Q: The target is the LOC555483 protein from Clupeocephala.

Target sequence: MKVTIFLLMILKEVHANVQPQKNFDLQRFAGRWYRIGLAYDSPGFVPHRSKVTISMGTVEPQDNGNVNMTMWSLTSSGCKQKIYIYEKTSVSGVFNYYSTRHRRMKDVTVVETNYSEYAMVVKHKKMNKEYTQVSLYGRAKKLKADLMEKFRAYATALGFSKESILTPPTARNCPPKEASQSFIQVKAGY

Starting minibinder: DREVRRIENEIHELVEELERALEELLESGAPESEKRRMVRLYFEYENAFQEALDIYEDGDLDREEHLAALRVLKGIFKALIEEARRIRRAA

Co-folded model of the target and the binder:
Amino acid sequence: MKVTIFLLMILKEVHANVQPQKNFDLQRFAGRWYRIGLAYDSPGFVPHRSKVTISMGTVEPQDNGNVNMTMWSLTSSGCKQKIYIYEKTSVSGVFNYYSTRHRRMKDVTVVETNYSEYAMVVKHKKMNKEYTQVSLYGRAKKLKADLMEKFRAYATALGFSKESILTPPTARNCPPKEASQSFIQVKAGY
Amino acid sequence: DREVRRIENEIHELVEELERALEELLESGAPESEKRRMVRLYFEYENAFQEALDIYEDGDLDREEHLAALRVLKGIFKALIEEARRIRRAA
Repeated sequence: MKVTIFLLMILKEVHANVQPQKNFDLQRFAGRWYRIGLAYDSPGFVPHRSKVTISMGTVEPQDNGNVNMTMWSLTSSGCKQKIYIYEKTSVSGVFNYYSTRHRRMKDVTVVETNYSEYAMVVKHKKMNKEYTQVSLYGRAKKLKADLMEKFRAYATALGFSKESILTPPTARNCPPKEASQSFIQVKAGY
Repeated sequence: DREVRRIENEIHELVEELERALEELLESGAPESEKRRMVRLYFEYENAFQEALDIYEDGDLDREEHLAALRVLKGIFKALIEEARRIRRAA
């Protein structure tokens, strides 16, 4: 009964054509990524758009195909580290995790990547597309203009307004120099 | 952060209570326009709560701003529960 009413309301949702990177290779995707672009149009986020900075994550594949995801972000109280376990799905390039904070399953799809420069990633609540967030990741804190435009075009095609598509500035001292040095040491074998 | 986790958990429990109140409202003889209004408000504010959690989890919202938003949302969910129950009782 209540499920039927909610289902009718969401069945009219346009199916987002969010497909994972063809032949996604987790081992090539491993390592350090900077989030240098973000499309997110939550009304609660509007006052905070000017405060967003580039964040960093490290993708560490596990033997079973799961991913340890370490994230560093600058907040008003300093640079914070968070660690997540993303679980593989039957679809390569699609991961999920149960967020205890949200009490929801969350999906993460690597939509497109050339592994060496950029990745476009879509996050959404598994049963509801209303929380779609599109991120652009770079191996460096800057990307070529054509890759930045590809991101803007993709987000625009998904219905994000120009104002909701952000390319934030760098974060001072985040991650900390010690953590950055540790990542550099791990990555030196590339 | 114990304070942040506490209020987030409180809101989750209020959302579950609201869902139960809405289920009873939807099964009642209340006017269909009131049922639709309450369902719309539920989705609107549950979405706002989930979005606040996304922003905070990604580190894009500072602690004090997050707590302020959560306190507003807590009050809203309490009011929605009371409204859903009032509408059902009036039917």

All structures and effects on binding here are computed, not measured. What does E27Q/D54Y/E57Q do to the binder?

A: Predicted affinity falls sharply. Binder D54 had paired with target K106 and E57 had hydrogen-bonded to target Y97, S99 and H102, while E27 had no lasting partner. Losing the engaged acids is a plausible cause, but the mutant cannot be placed reliably.

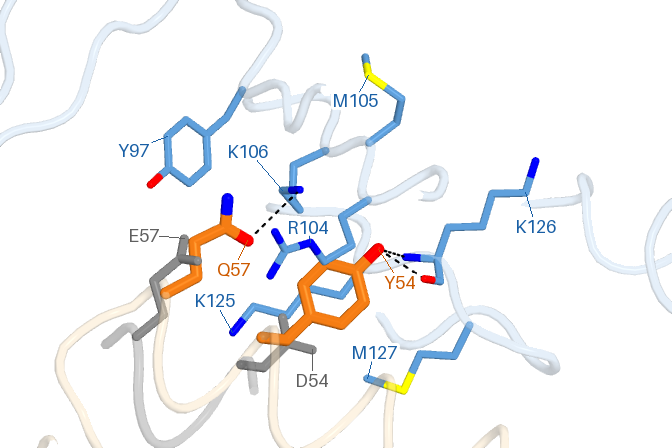
Binder E57Q and D54Y near target Y97, K106 and K125, with old side chains gray, new ones orange and target residues blue. Here and below, any dashes link polar atoms that lie close in one sampled model; only those that persist from model to model count as bonds in the text.

Q: What about L26M/E51D, again on the starting design?

A: It is predicted to be neutral and is not kept. Binder position 26 only grazed the target anyway. The shorter D51 still hydrogen-bonds to target S42 and also engages Y40 and K125, for no net gain.

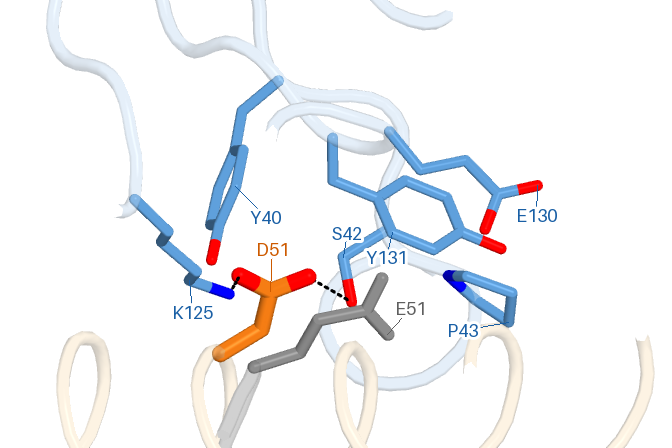
Binder E51D beside target Y40, S42 and K125.

Q: And E23D/L61Y?

A: The modelled interface deteriorates. Binder positions 23 and 61 still touch target K2 and H48, respectively, but binder D54 loses contacts with target H102, and binder D58 its hydrogen bond to target Q133. The harm may be indirect.

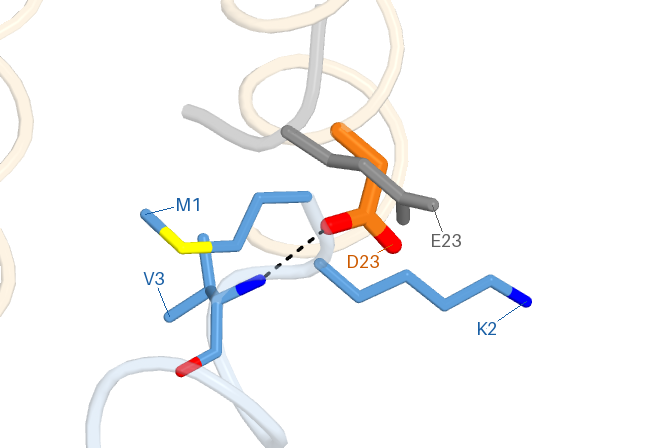
Binder E23D near target K2 and V3.

Q: How does H12W/E65Q fare?

A: Predicted affinity decreases. Binder W12 preserves the histidine's contacts and adds target R104. Binder Q65 hydrogen-bonds to target H48 but, being uncharged, forfeits the salt bridge to K51, which may outweigh those gains.

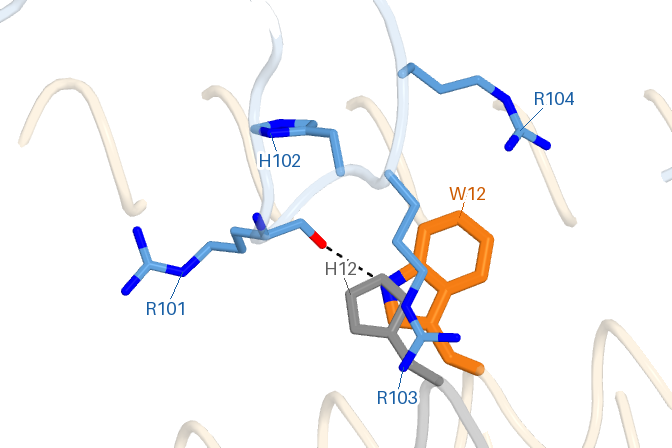
Binder H12W alongside target R101 to R104.

Q: What happens with F43V/D54S?

A: It is computed to be strongly unfavorable. Binder position 43 trades target F6 for N128. Binder S54 hydrogen-bonds to target K106 and K125, probably a poor replacement for aspartate's salt bridge, though either substitution could be responsible.

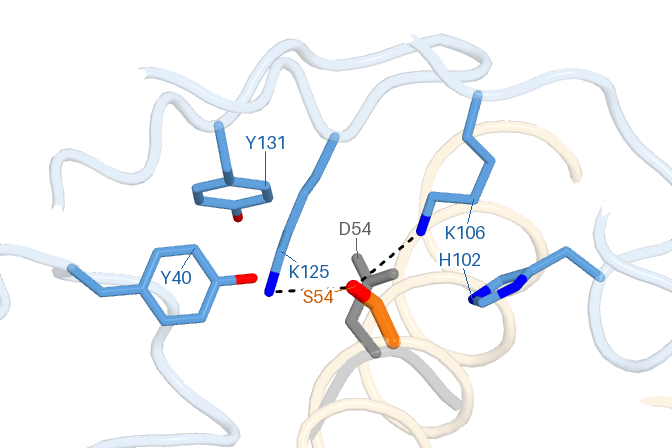
Binder D54S among target H102, K106 and K125.

Q: And F43I/I55L?

A: Predicted affinity falls. Binder position 43 moves from target F6 to L7, and position 55 exchanges target Y40 for G44 while retaining F45. Binder D54 and D58 also lose contacts. Both new residues are hydrophobic, so shape may matter here.

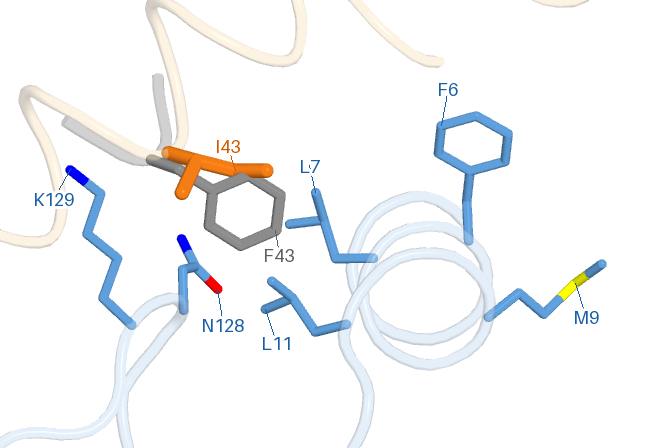
Binder F43I near target F6 and L7.

Q: What does H12E/I55Y do?

A: It is predicted to be highly deleterious, so the starting sequence remains the best design so far. Binder H12 had rested against target H102 and R103, and I55 against target Y40 and F45. Tyrosine might crowd that aromatic patch, but no reliable bound structure emerges to show it.

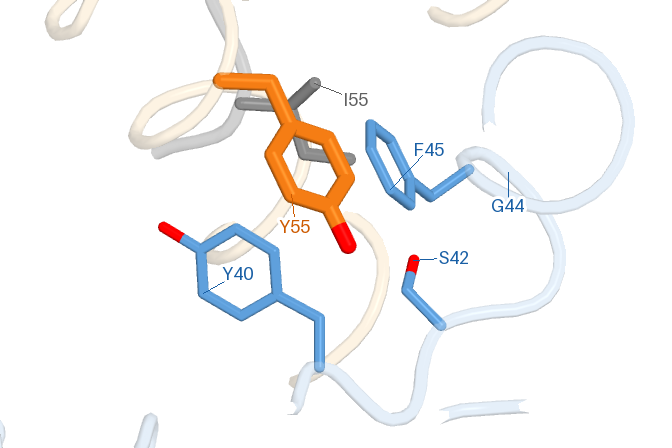
Binder I55Y beside target Y40 and F45.

Q: How about Q50H/L53S?

A: Predicted affinity rises, making this the best design so far. Binder H50 retains the hydrogen bond to target H102's backbone, adds bonds to H102 and R104, and reaches M127. Binder S53 keeps leucine's neighbors. Histidine's ring may suit this polar site, but the binder also shifts, and neither substitution is tested alone.

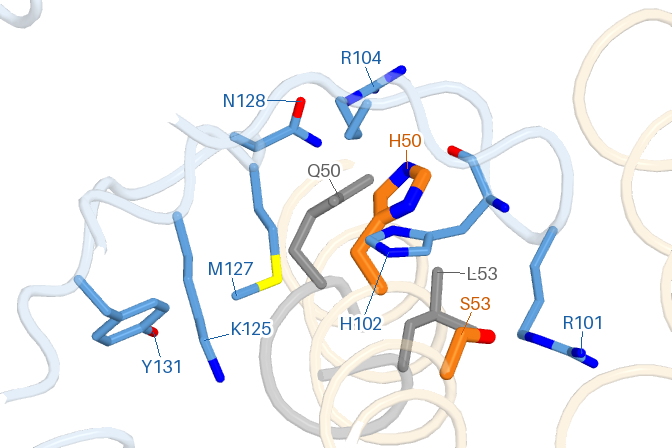
Binder Q50H and L53S near target R101, H102, R104 and M127.

Q: On that background, what does E57F/E65Q do?

A: Predicted affinity decreases steeply, leaving no dependable binding arrangement. Binder E57 had formed salt bridges with target R101 and K106, and E65 with target K51. Neither replacement is charged, which likely hurts against these basic residues.

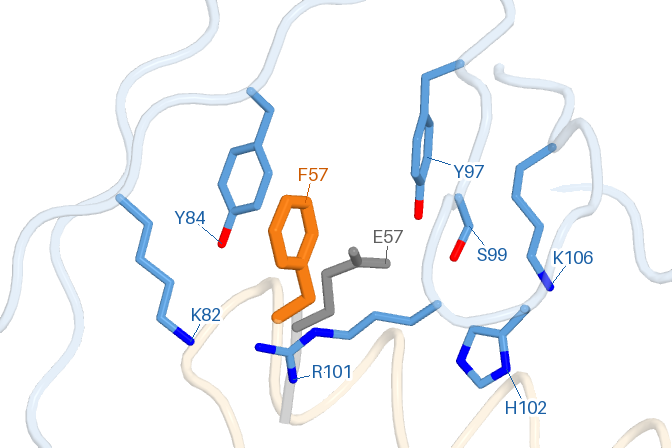
Binder E57F among target Y84, Y97, R101 and K106.

Q: And S53L/D58L?

A: Predicted affinity is about unchanged, and the mutant is set aside. Binder position 53 still meets target R101 and H102. Position 58 swaps salt bridges with target K106, K123 and K125 for nonpolar contact with L38, Y40 and F45, possibly an even trade as the binder repositions.

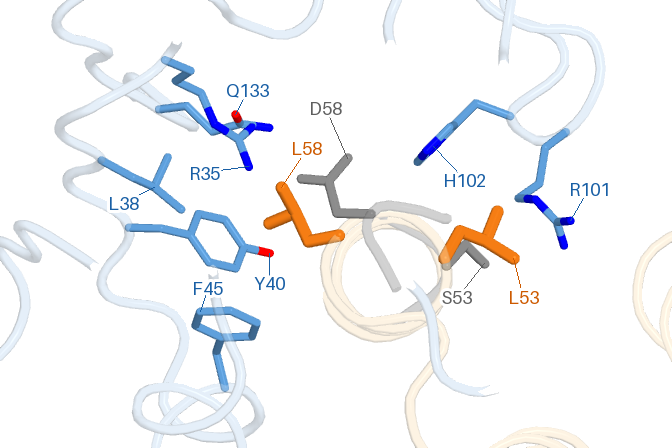
Binder D58L and S53L near target L38, Y40 and H102, with the old binder overlaid on the new pose.

Q: What comes of E46N/E65K?

A: It is computed to be very unfavorable, and its placement is uncertain. Binder E46 and E65 had paired with target R104 and K51, respectively. Both negative charges disappear, and the new lysine may repel target K51.

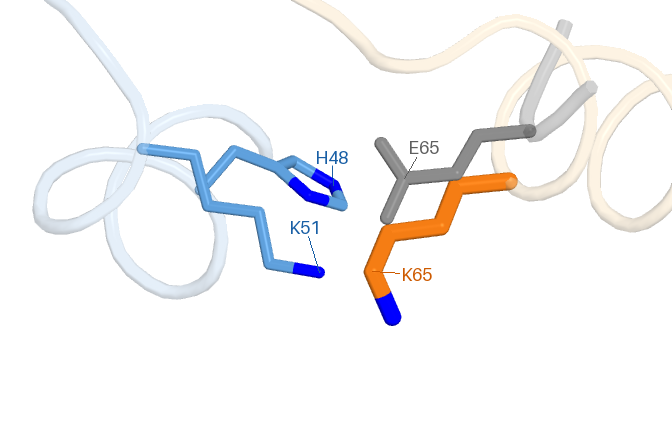
Binder E65K beside target H48 and K51.

Q: What about F49D/I55M?

A: The modelled interface deteriorates greatly. Binder D49 gains a salt bridge to target R101, but the binder moves, and its E8 and H12 lose their bonds to that arginine. Binder M55 keeps target F45 and trades G44 and H48 for Y40. The new charge pair may disrupt more than it adds.

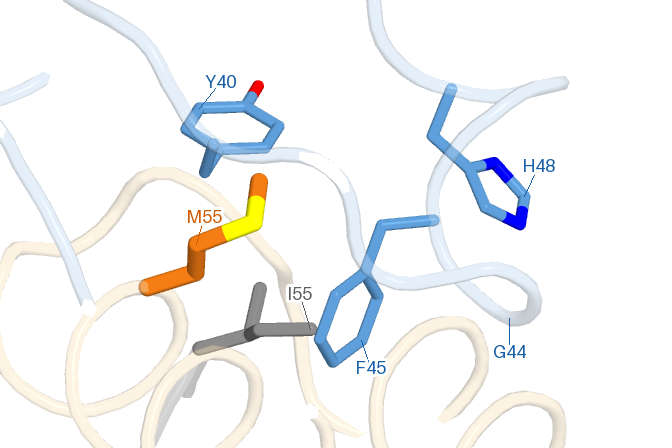
Binder I55M among target Y40, G44, F45 and H48.

Q: And Y56E/D58Q?

A: Predicted affinity falls a long way. Binder E56 pairs with target K82 and R101, while position 58 gives up its lysine partners for hydrogen bonds to target S73 and Q133. Unlike leucine, glutamine gains no nonpolar contact in return, which may contribute.

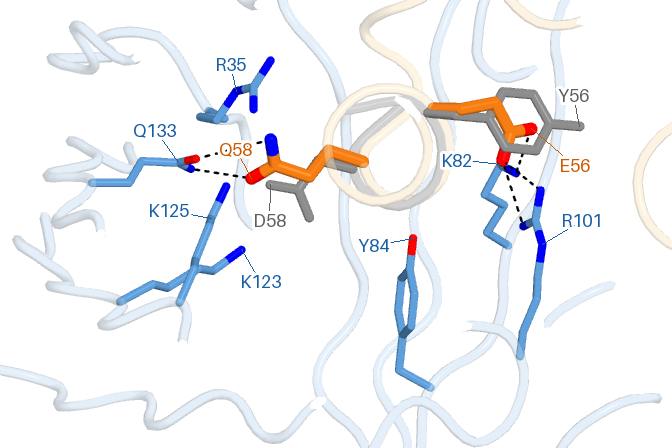
Binder D58Q and Y56E near target K82, R101 and Q133.

Q: How does E8N/S53L fare?

A: The modelled interface improves, and both substitutions carry forward. Binder N8 hydrogen-bonds to the backbone of target R101 instead of pairing with its charge, and L53 keeps the same neighbors. As the binder shifts, its N9 bonds to target R103 and its R5 no longer lies close to target R101, possibly easing repulsion.

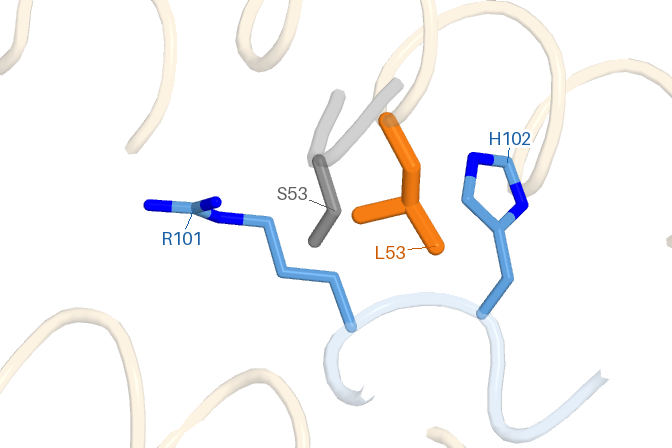
Binder S53L beside target R101 and H102.

Q: What does H12N/E46Q do?

A: It is predicted to be strongly deleterious. Binder N12 still touches target R103 but loses R101 and H102, while Q46 loses the salt bridge to target R104. Together they probably loosen the hold on this stretch.

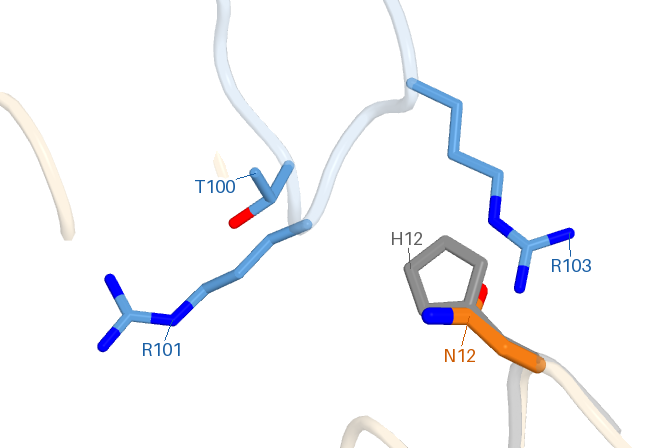
Binder H12N near target R101 and R103, with the old binder overlaid on the new pose.

Q: And E27Y/G59D?

A: Predicted affinity decreases. Binder Y27 leaves target K2 and merely brushes T4. Binder D59 gains a salt bridge to target R35, but contacts elsewhere rearrange. The loop may need glycine's flexibility, though the contacts do not settle the cause.

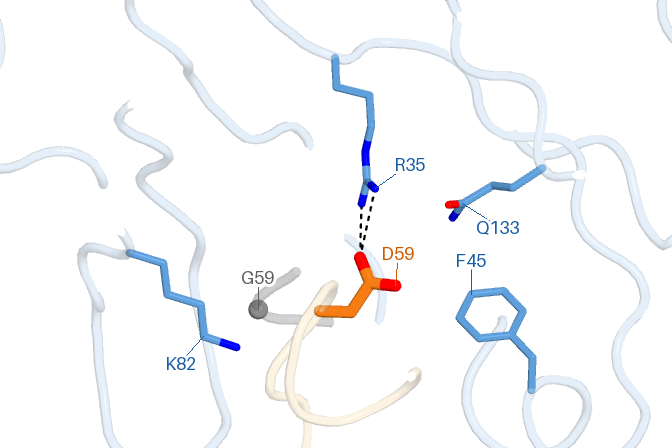
Binder G59D near target R35 and K82.

Q: What about H50Q/D58L/D60G?

A: Predicted affinity increases, and the mutant is kept. Binder Q50 stays against target H102 and R104, and L58 exchanges polar bonds for nonpolar contact with target L38 and Y40. Binder G60 gives up the salt bridge to target R35 but bonds through its backbone to target H48. D58L appeared in a neutral mutant earlier, so glycine may help the leucine settle, although the backgrounds differ and no substitution is isolated.

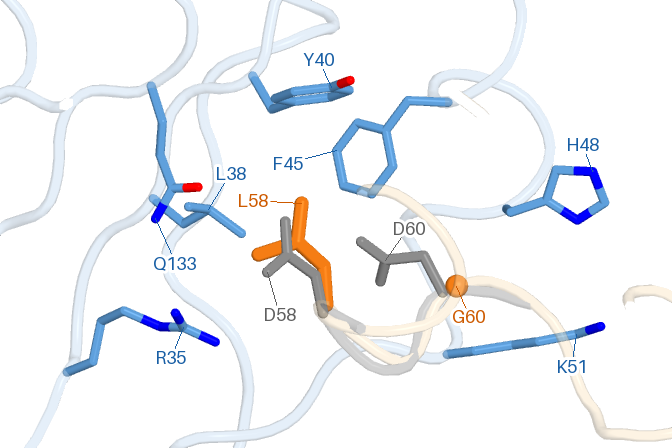
Binder D58L and D60G near target L38, Y40 and H48, with the old binder overlaid on the new pose.

Q: Which design is best overall?

A: That last mutant, with predicted affinity far above the start. Positions 50 and 53 have reverted, leaving E8N/D58L/D60G as the net change.

Final sequence: DREVRRINNEIHELVEELERALEELLESGAPESEKRRMVRLYFEYENAFQEALDIYELGGLDREEHLAALRVLKGIFKALIEEARRIRRAA

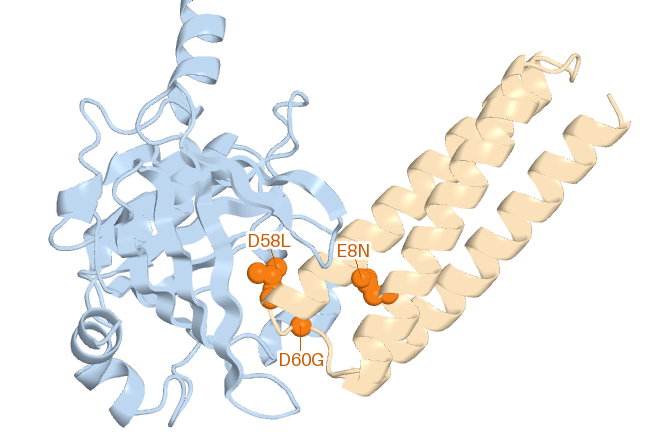
The final complex, with the target pale blue, the binder pale orange and side chains that differ from the start as orange spheres.

Q: What does this target want from a binder?

A: The predictions favor acids at binder positions 16, 46, 54 and 65, facing target R103, R104, K106 and K51, respectively, plus E57 bonding to target Y84. Polar binder residues N8, N9, H12 and Q50 hold the target's R101 to R104 stretch, largely through its backbone. Aliphatic side chains at binder 55 and 58 cover target L38, Y40 and F45, followed by glycines at binder 59 and 60.

The predictions disfavor mutants that remove the binder's acids at 46, 54, 57 or 65, or replace H12 or I55, though each such change comes with another substitution. They also caution against adding acids indiscriminately: new salt bridges from binder 49, 56 and 59 all accompany lower predicted affinity.